How can a small protein grip a surface of strands, loops and a short helix, where oily side chains lie among polar and charged ones? It must cover the former without stripping the latter of water and leaving them unpartnered. The target here is a factor H binding protein-like C-terminal domain-containing protein from Neisseria weixii, and the binder is a nanobody. Nothing is measured: structures are computed, and every effect on binding reflects a prediction model's assessment of the interface.

Target: MSGSFQYKGVALSSNGQGVFNYHVDFAQKTGSGEITGLKEHGHITLHKAVITDKLDSTLFQGITSKPMAGIEGKATGSNLDCNPVYRLGFFGPKAEEIAGHIEVRNQDPIHKHTYTTHPIGFSGLRQ

Starting nanobody: DVQLVESGGGLVQPGGSLRLSCAASESIFSYNFMAWYRQGPGEQRELVAVILGESITLYADSVKGRFTISRDNAKNMVYLLMSNLRPEDTAVYYCNRQNRGPWGQGTQVTVSS

The predicted pose of the binder on its target:
Amino acid sequence: MSGSFQYKGVALSSNGQGVFNYHVDFAQKTGSGEITGLKEHGHITLHKAVITDKLDSTLFQGITSKPMAGIEGKATGSNLDCNPVYRLGFFGPKAEEIAGHIEVRNQDPIHKHTYTTHPIGFSGLRQ
Amino acid sequence: DVQLVESGGGLVQPGGSLRLSCAASESIFSYNFMAWYRQGPGEQRELVAVILGESITLYADSVKGRFTISRDNAKNMVYLLMSNLRPEDTAVYYCNRQNRGPWGQGTQVTVSS
């Protein structure tokens, strides 16, 4: 797979739906993107990161995981505490689809040793 | 293309329960993102619940605590367990992987007071 492509689709949180945009450069083996329209998080930047064949997919494939082609990178935005990581995989024989999530963790302001966790899920189709 | 067929709808009294099923024509393990949507009379289709991978779930505020999404990848099935149903839950329910076509026929849920 060579060249660069745009992927567009949706992002989902417990409070709504937003827009997912992601650019993958298969020649440089990098990707970066953004999520917009999720009211609690504003503009989320999916920072540039490298493509790997050894992505740990346990968080979105449950306890049974295999290494897979994908990207792991940093995400920043409003209410994204604890330096969250985004993870995405490539799906389809020509990478027609990407999908993944951000695992957001926020400390409970009342019960200080308790964390709430919630995913932001996203997917996109190659344009 | 993956084909998705919804079933399990019906007529139920307020406070009742139903379990909806979504059968996929091929393995859904390779898709992280499965969702239930619903469309009421004269309304736009809205997201109800999402399951990402095997365990990460999201719900619309209107159904939190009442609905549970789950999946069985070995059987290529996604489920929506609905409890404490209300008249406003009346809609055609659809499963889909990206809020994109093609949509199935859906399954009608009617909650009659």
């Amino acid at each position: 797979m060579s060249g660069s492509f745009q992927y567009k689709g949706v992002a989902l949180s417990s409070n709504g739906q937003g827009v997912f945009n992601y650019h993958v450069d298969f020649a440089q083996k990098t990707g970066s993107g953004e999520i917009t329209g999720l009211k609690e998080h504003g503009h989320i930047t999916l920072h540039k990161a490298v493509i790997t064949d050894k992505l740990d997919s346990t968080l979105f494939q449950g306890i049974t995981s295999k290494p897979m082609a994908g990207i792991e990178g940093k995400a920043t935005g409003s209410n994204l505490d604890c330096n969250p990581v985004y993870r995405l995989g490539f799906f389809g024989p020509k990478a027609e689809e990407i999908a993944g999530h951000i695992e957001v963790r926020n400390q409970d302001p009342i019960h200080k040793h308790t964390y709430t966790t919630h995913p932001i899920g996203f997917s996109g189709l190659r344009q | 293309d993956v084909q998705l067929v919804e079933s399990g709808g019906g007529l139920v009294q307020p406070g009742g329960s139903l379990r909806l099923s979504c059968a996929a024509s091929e393995s859904i393990f390779s898709y992280n993102f499965m969702a239930w949507y619903r469309q009421g009379p004269g309304e736009q289709r809205e997201l109800v619940a999402v399951i990402l991978g095997e365990s990460i779930t999201l719900y619309a505020d209107s159904v939190k605590g009442r609905f549970t999404i789950s999946r069985d990848n070995a059987k290529n099935m996604v489920y929506l367990l609905m409890s404490n149903l209300r008249p406003e839950d009346t809609a055609v329910y659809y499963c889909n992987r990206q809020n994109r076509g093609p949509w199935g026929q859906g399954t009608q849920v009617t909650v009659s007071s």

Numbering runs sequentially along each chain. Mutations are always in the nanobody, whose binding loops are CDR1, CDR2 and CDR3.

## Mutant 1

Q: The starting design has no reliable placement on the target. What happens when CDR1's Phe33 changes to Arg?

A: It ranks worse and is dropped. The mutant cannot be placed either, so contacts offer no explanation.

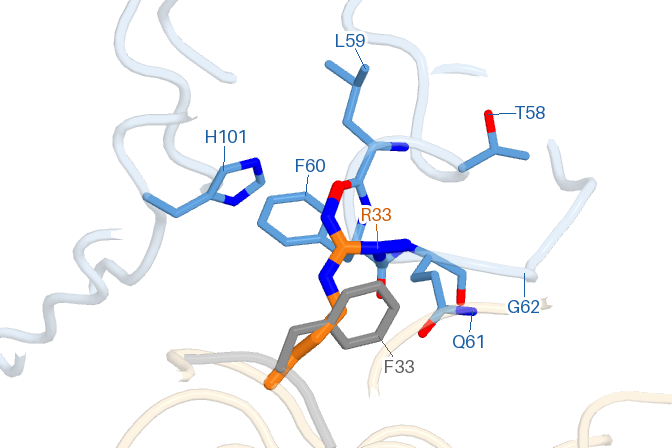
Phe33 to Arg near target Phe60 and His101, with the old binder overlaid on the new pose (old side chain gray, new orange, target blue). The close-ups each come from a single predicted structure, whose polar contacts are dashed; the text follows the consensus of the predictions, so the two can differ.

## Mutant 2

Q: Still without known contacts, how does the starting design respond to Phe29 to Ser (CDR1) with Gln98 to Asn (CDR3)?

A: Predicted binding is essentially unchanged and the pose remains uncertain. Neither mutation is kept.

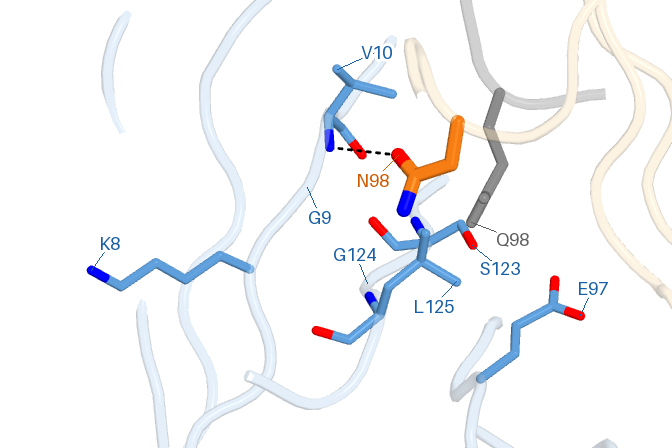
Gln98 to Asn, with target Val10, Ser123 and Leu125.

## Mutant 3

Q: What if Gln98 to Asn is paired with Arg100 to Asn, also in the unplaced CDR3?

A: The ranking is about the same, again without a dependable pose. The starting design stays.

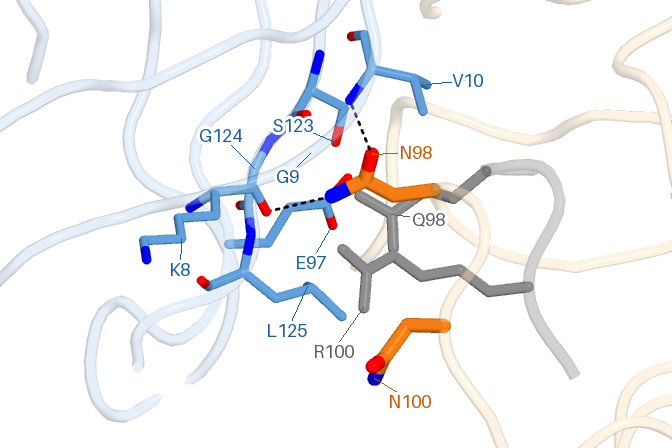
Gln98 to Asn and Arg100 to Asn, with target Val10, Ser123 and Leu125.

## Mutant 4

Q: And if Gln98 to Asn accompanies Leu58 to Val in CDR2, where contacts are equally unknown?

A: The calculation favors this pair, which becomes the best design so far. A defined pose appears: Val58 rests against target Leu12, Ser13 and Pro119, while Asn98 hydrogen-bonds to target Ser123, including its backbone, and touches Leu125. Both shorter side chains may fit better, though neither is tested alone.

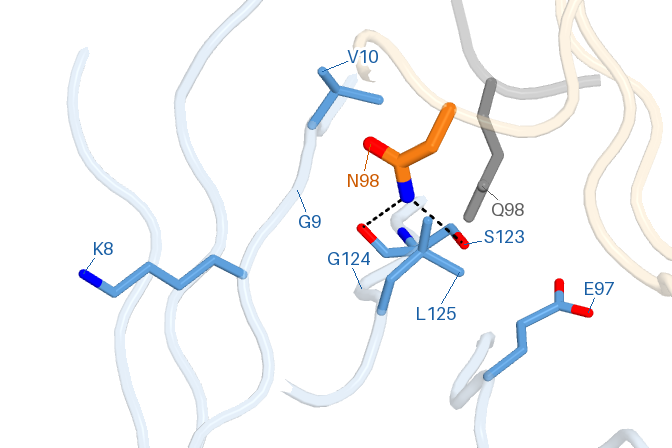
Gln98 to Asn, with target Val10, Ser123 and Leu125.

## Mutant 5

Q: Val58 touches target Leu12, Ser13 and Pro119, and Asn98 bonds to target Ser123. What follows from Val58 to Leu with Asn98 to Ser?

A: Predicted affinity decreases, and the pair is discarded. The pose dissolves, perhaps because leucine is too bulky, serine too short, or both.

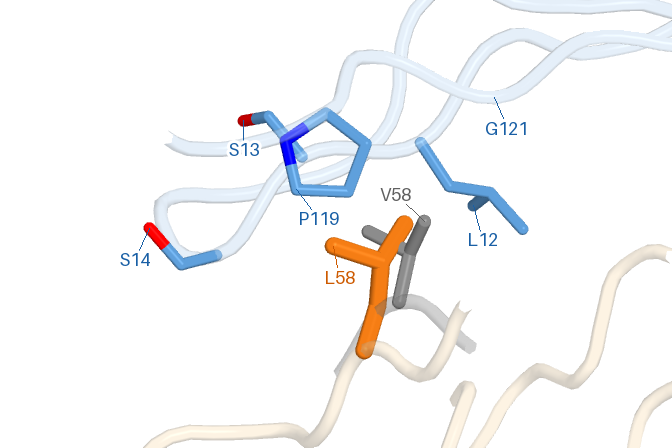
Val58 to Leu, with target Leu12, Ser13 and Pro119.

## Mutant 6

Q: In CDR2, Ile56 lies against target His101 and Pro119, and Thr57 grazes that proline. What about Ile56 to Ser with Thr57 to Ser?

A: This mutant ranks far worse and is dropped. No trustworthy pose survives, plausibly because small, polar serines cannot cover those rings.

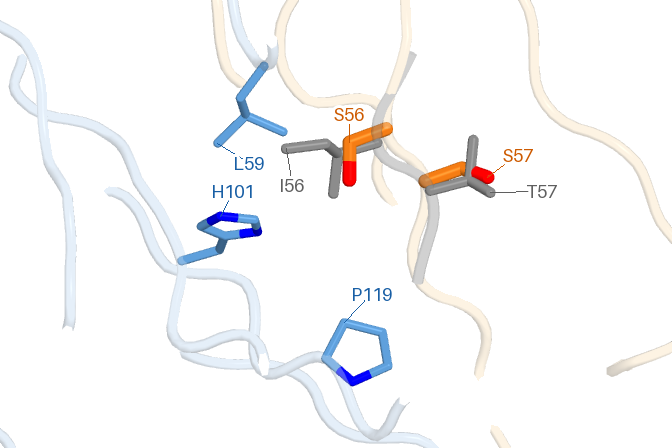
Ile56 to Ser and Thr57 to Ser, with target Leu59, His101 and Pro119.

## Mutant 7

Q: CDR2's Leu52 only brushes target Ala99, Gly100, His101, Gly121 and Phe122. Does Leu52 to Ile matter?

A: Predicted affinity increases greatly, making this the best design so far. Ile52 nestles against target Phe60, Ala99 and Gly121, although Ile56 loses target Pro119. The two side chains are isomers, so the gain probably comes from a better-fitting hydrophobic shape.

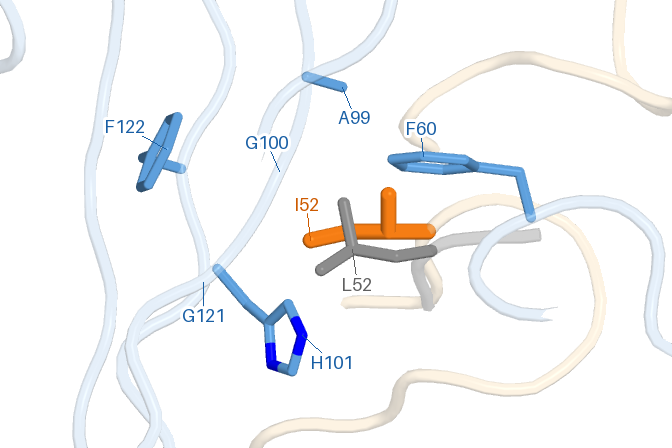
Leu52 to Ile, with target Phe60, Ala99 and Gly121.

## Mutant 8

Q: Phe33 covers target Val10, Phe122 and Ser123, and its backbone bonds to target Glu97. CDR2's Glu54 touches target Gln61 and pairs backbones with Phe60. How does Phe33 to Val with Glu54 to Ile fare?

A: It is strongly disfavored by the calculation and set aside. The pose becomes uncertain. Losing the broad aromatic ring is a plausible cause, but the mutation at 54 could also contribute.

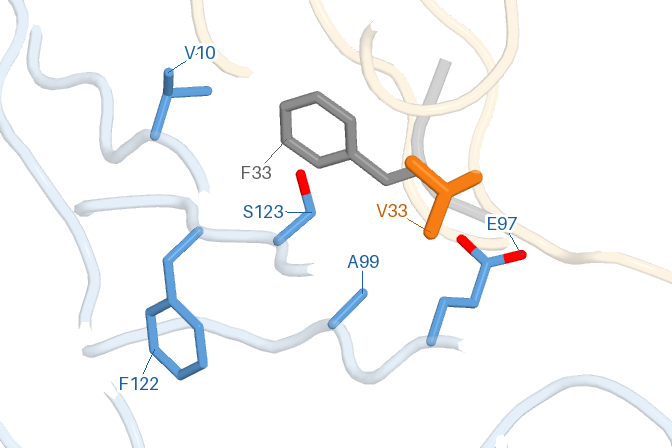
Phe33 to Val, with target Val10, Phe122 and Ser123.

## Mutant 9

Q: CDR1's Tyr31 leans on target Phe91. What does Tyr31 to Glu do?

A: Predicted binding is sharply reduced, so tyrosine stays. Glu31 sits near target Glu97, and the negative charges probably repel. Phe33 also loses its bond to that glutamate, and framework Leu47 loses its contact with target Val10 and its bond to Gln17.

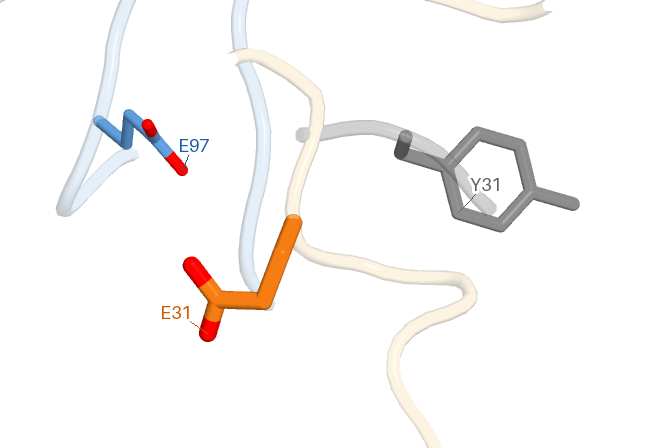
Tyr31 to Glu beside target Glu97, with the old binder overlaid on the new pose.

## Mutant 10

Q: CDR1's Asn32 skims target Phe91 and Glu97, while CDR2's Ser55 bonds to the backbone of target Leu59. What comes of Asn32 to Ala with Ser55 to Arg?

A: Predicted binding is improved, and both mutations join the best design so far. Ala32 meets target Phe91, and its backbone bonds to Glu97. Arg55 lies along target Phe60, pairs backbones with it, and bonds to the backbones of Thr58 and Gly62. Binder Glu54 also gains a bond to that glycine, and binder Arg97 forms a salt bridge with target Glu97. Arginine's reach and multiple hydrogen-bond donors may help, but credit cannot be divided.

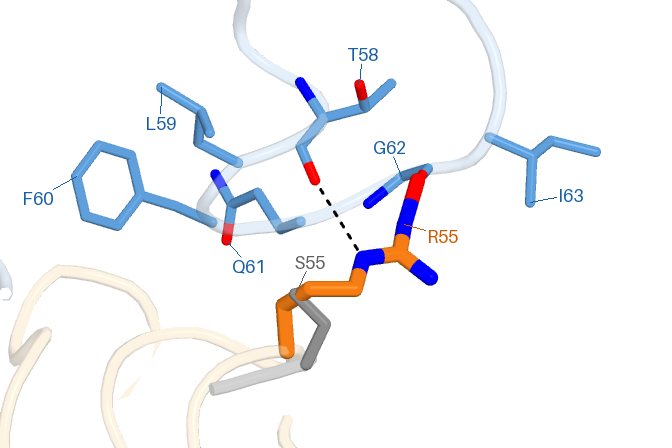
Ser55 to Arg, with target Thr58, Phe60 and Gly62.

## Mutant 11

Q: CDR1's Ser30 lightly touches target Phe91, Gly92 and Glu97, and Tyr31 now only grazes Glu97. What about Ser30 to Gly with Tyr31 to Ile?

A: Predicted binding is about the same, and neither is adopted. The same faint contacts persist, suggesting that position 31 can do without its ring when the replacement is uncharged.

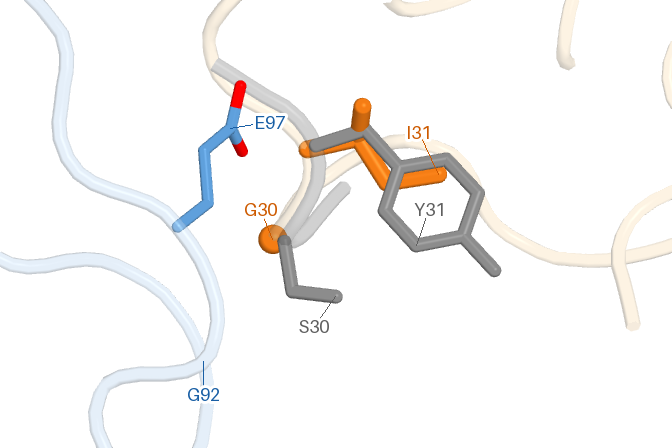
Ser30 to Gly and Tyr31 to Ile, with target Gly92 and Glu97.

## Mutant 12

Q: Ile52 contacts target Phe60, Ala99 and Gly121, and Arg55 bonds to the backbone around Phe60. What is the effect of Ile52 to Thr with Arg55 to Lys?

A: The mutant ranks much worse and is discarded. Its placement is no longer reliable. Threonine keeps the branching but adds polarity, and lysine keeps the charge but has fewer donors; either could be responsible.

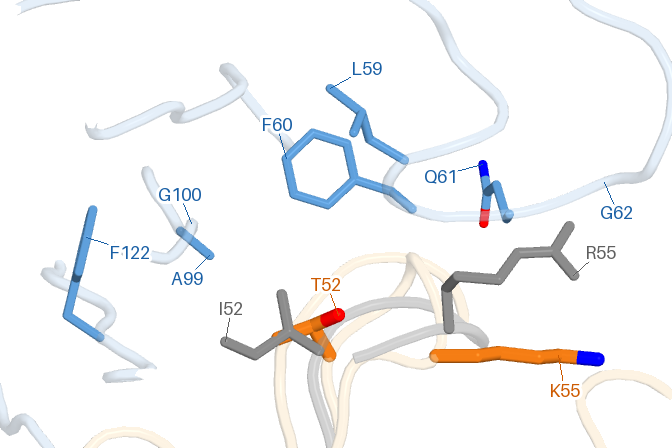
Arg55 to Lys and Ile52 to Thr, overlaid on the earlier design's pose, with target Phe60, Gly62 and Ala99.

## Mutant 13

Q: Ala32 contacts target Phe91 and Glu97. Asn98 now bonds to target Ser123 and the backbones of Val10 and Ser123. What happens on reverting both, Ala32 to Asn and Asn98 to Gln?

A: Predicted affinity decreases steeply, so neither is kept. Asn32 retains alanine's contacts, but Gln98 loses both backbone bonds. Arg55's bond to target Thr58 and the salt bridge also vanish. Glutamine's extra carbon may misplace its amide, though position 32 is not ruled out.

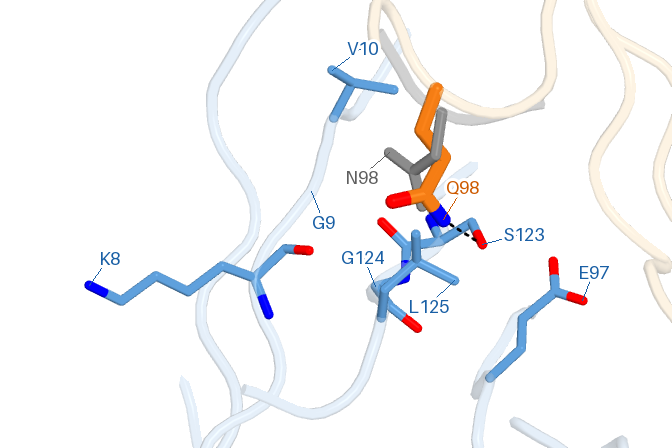
Asn98 to Gln, with target Val10, Ser123 and Leu125.

## Mutant 14

Q: CDR2's Val50 sits against target Leu12, and Arg100 against target Leu125. How does Val50 to Pro with Arg100 to Ser rank?

A: Far worse, and it is dropped. Pro50 still meets target Leu12, but Ser100 scarcely reaches Leu125, and binder Asn99 loses target Val10. Beyond the lost packing, proline may strain the nanobody's backbone.

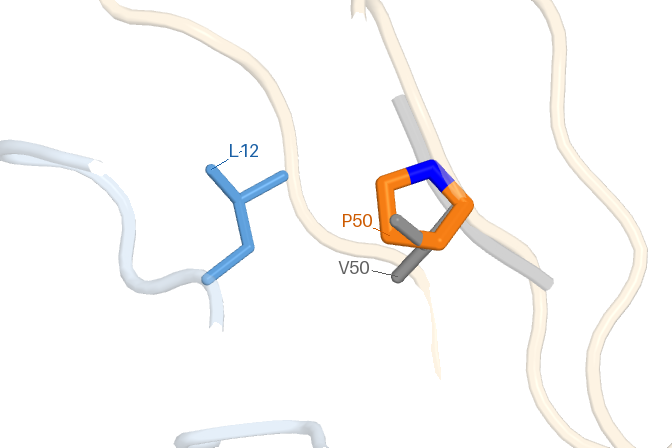
Val50 to Pro, with target Leu12.

## Mutant 15

Q: Arg55 bonds to the target backbone at Thr58, Phe60 and Gly62, and Arg100 covers target Leu125. What about Arg55 to Pro with Arg100 to Ser?

A: The calculation disfavors the pair, and both arginines stay. Pro55 touches target Leu59 and Phe60 but has no hydrogen-bond donor, while Ser100 again hardly reaches Leu125. Ile52 loses target Ala99, and Glu54 loses Gln61 and Gly62. Both ends of the interface appear to loosen.

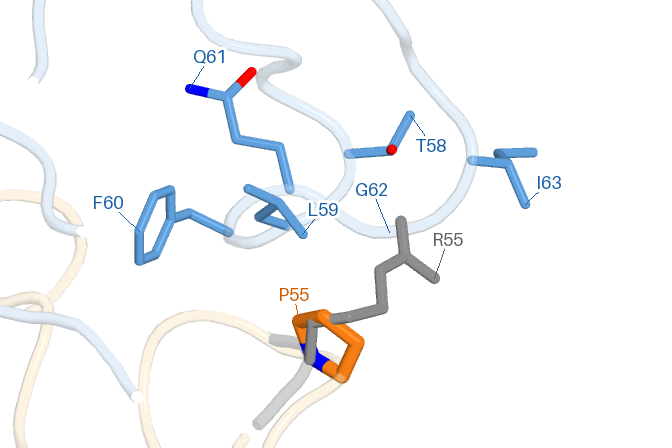
Arg55 to Pro, with target Thr58, Leu59, Phe60 and Gly62.

## Mutant 16

Q: Ser30 makes only glancing contact with target Phe91, Gly92 and Glu97. What does Ser30 to Gly do alone?

A: Predicted binding is reduced, so serine stays. Gly30 has no stable target contact, and Asn99 loses target Val10. Glycine may loosen the loop, but the contacts do not explain why it is tolerated alongside Ile31.

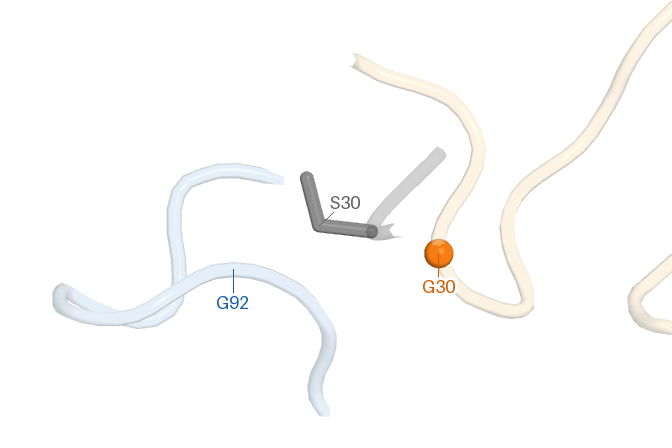
Ser30 to Gly, with target Gly92.

## What this target wants

The best design overall is mutant 10, which ranks far better than the start and has a confidently predicted interface. It carries Asn32 to Ala, Leu52 to Ile, Ser55 to Arg, Leu58 to Val and Gln98 to Asn.

Final nanobody: DVQLVESGGGLVQPGGSLRLSCAASESIFSYAFMAWYRQGPGEQRELVAVIIGERITVYADSVKGRFTISRDNAKNMVYLLMSNLRPEDTAVYYCNRNNRGPWGQGTQVTVSS

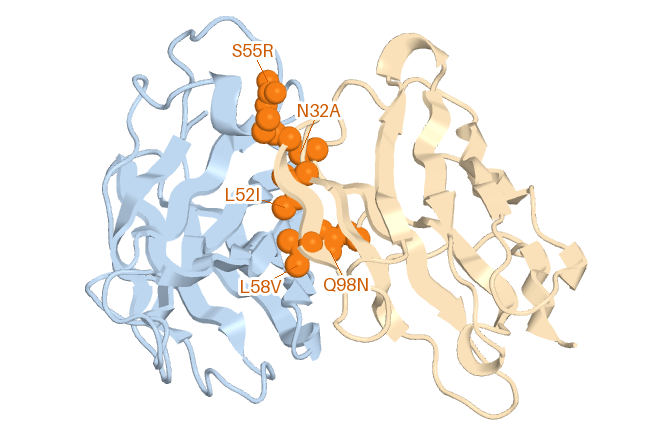
The final complex, with the target pale blue, the binder pale orange and side chains that differ from the start as orange spheres.

The predictions favor well-fitted hydrophobic side chains across the target's strands. The clearest case is Ile52, against target Phe60, Ala99 and Gly121. Around it, Phe33 covers target Val10 and Phe122, Ile56 meets Phe60 and His101, and Leu47, Val50 and Val58 converge on Leu12.

They also favor polar groups that reach the target's backbone: a short amide at 98 for target Val10 and Ser123, and arginine at 55, beside Glu54, for the stretch from Thr58 to Gly62. Binder Arg97 and the backbones of Ala32 and Phe33 partner target Glu97, while Arg100's long chain covers Leu125. Most of these preferences rest on paired mutations or modelled contacts alone.

The calculations argue against negative charge at 31, near target Glu97, and against glycine alone at 30. Less directly, they discourage shrinking the hydrophobic side chains at 33, 52 and 56, lengthening those at 58 and 98, shortening Arg100, and placing proline at 50 or 55.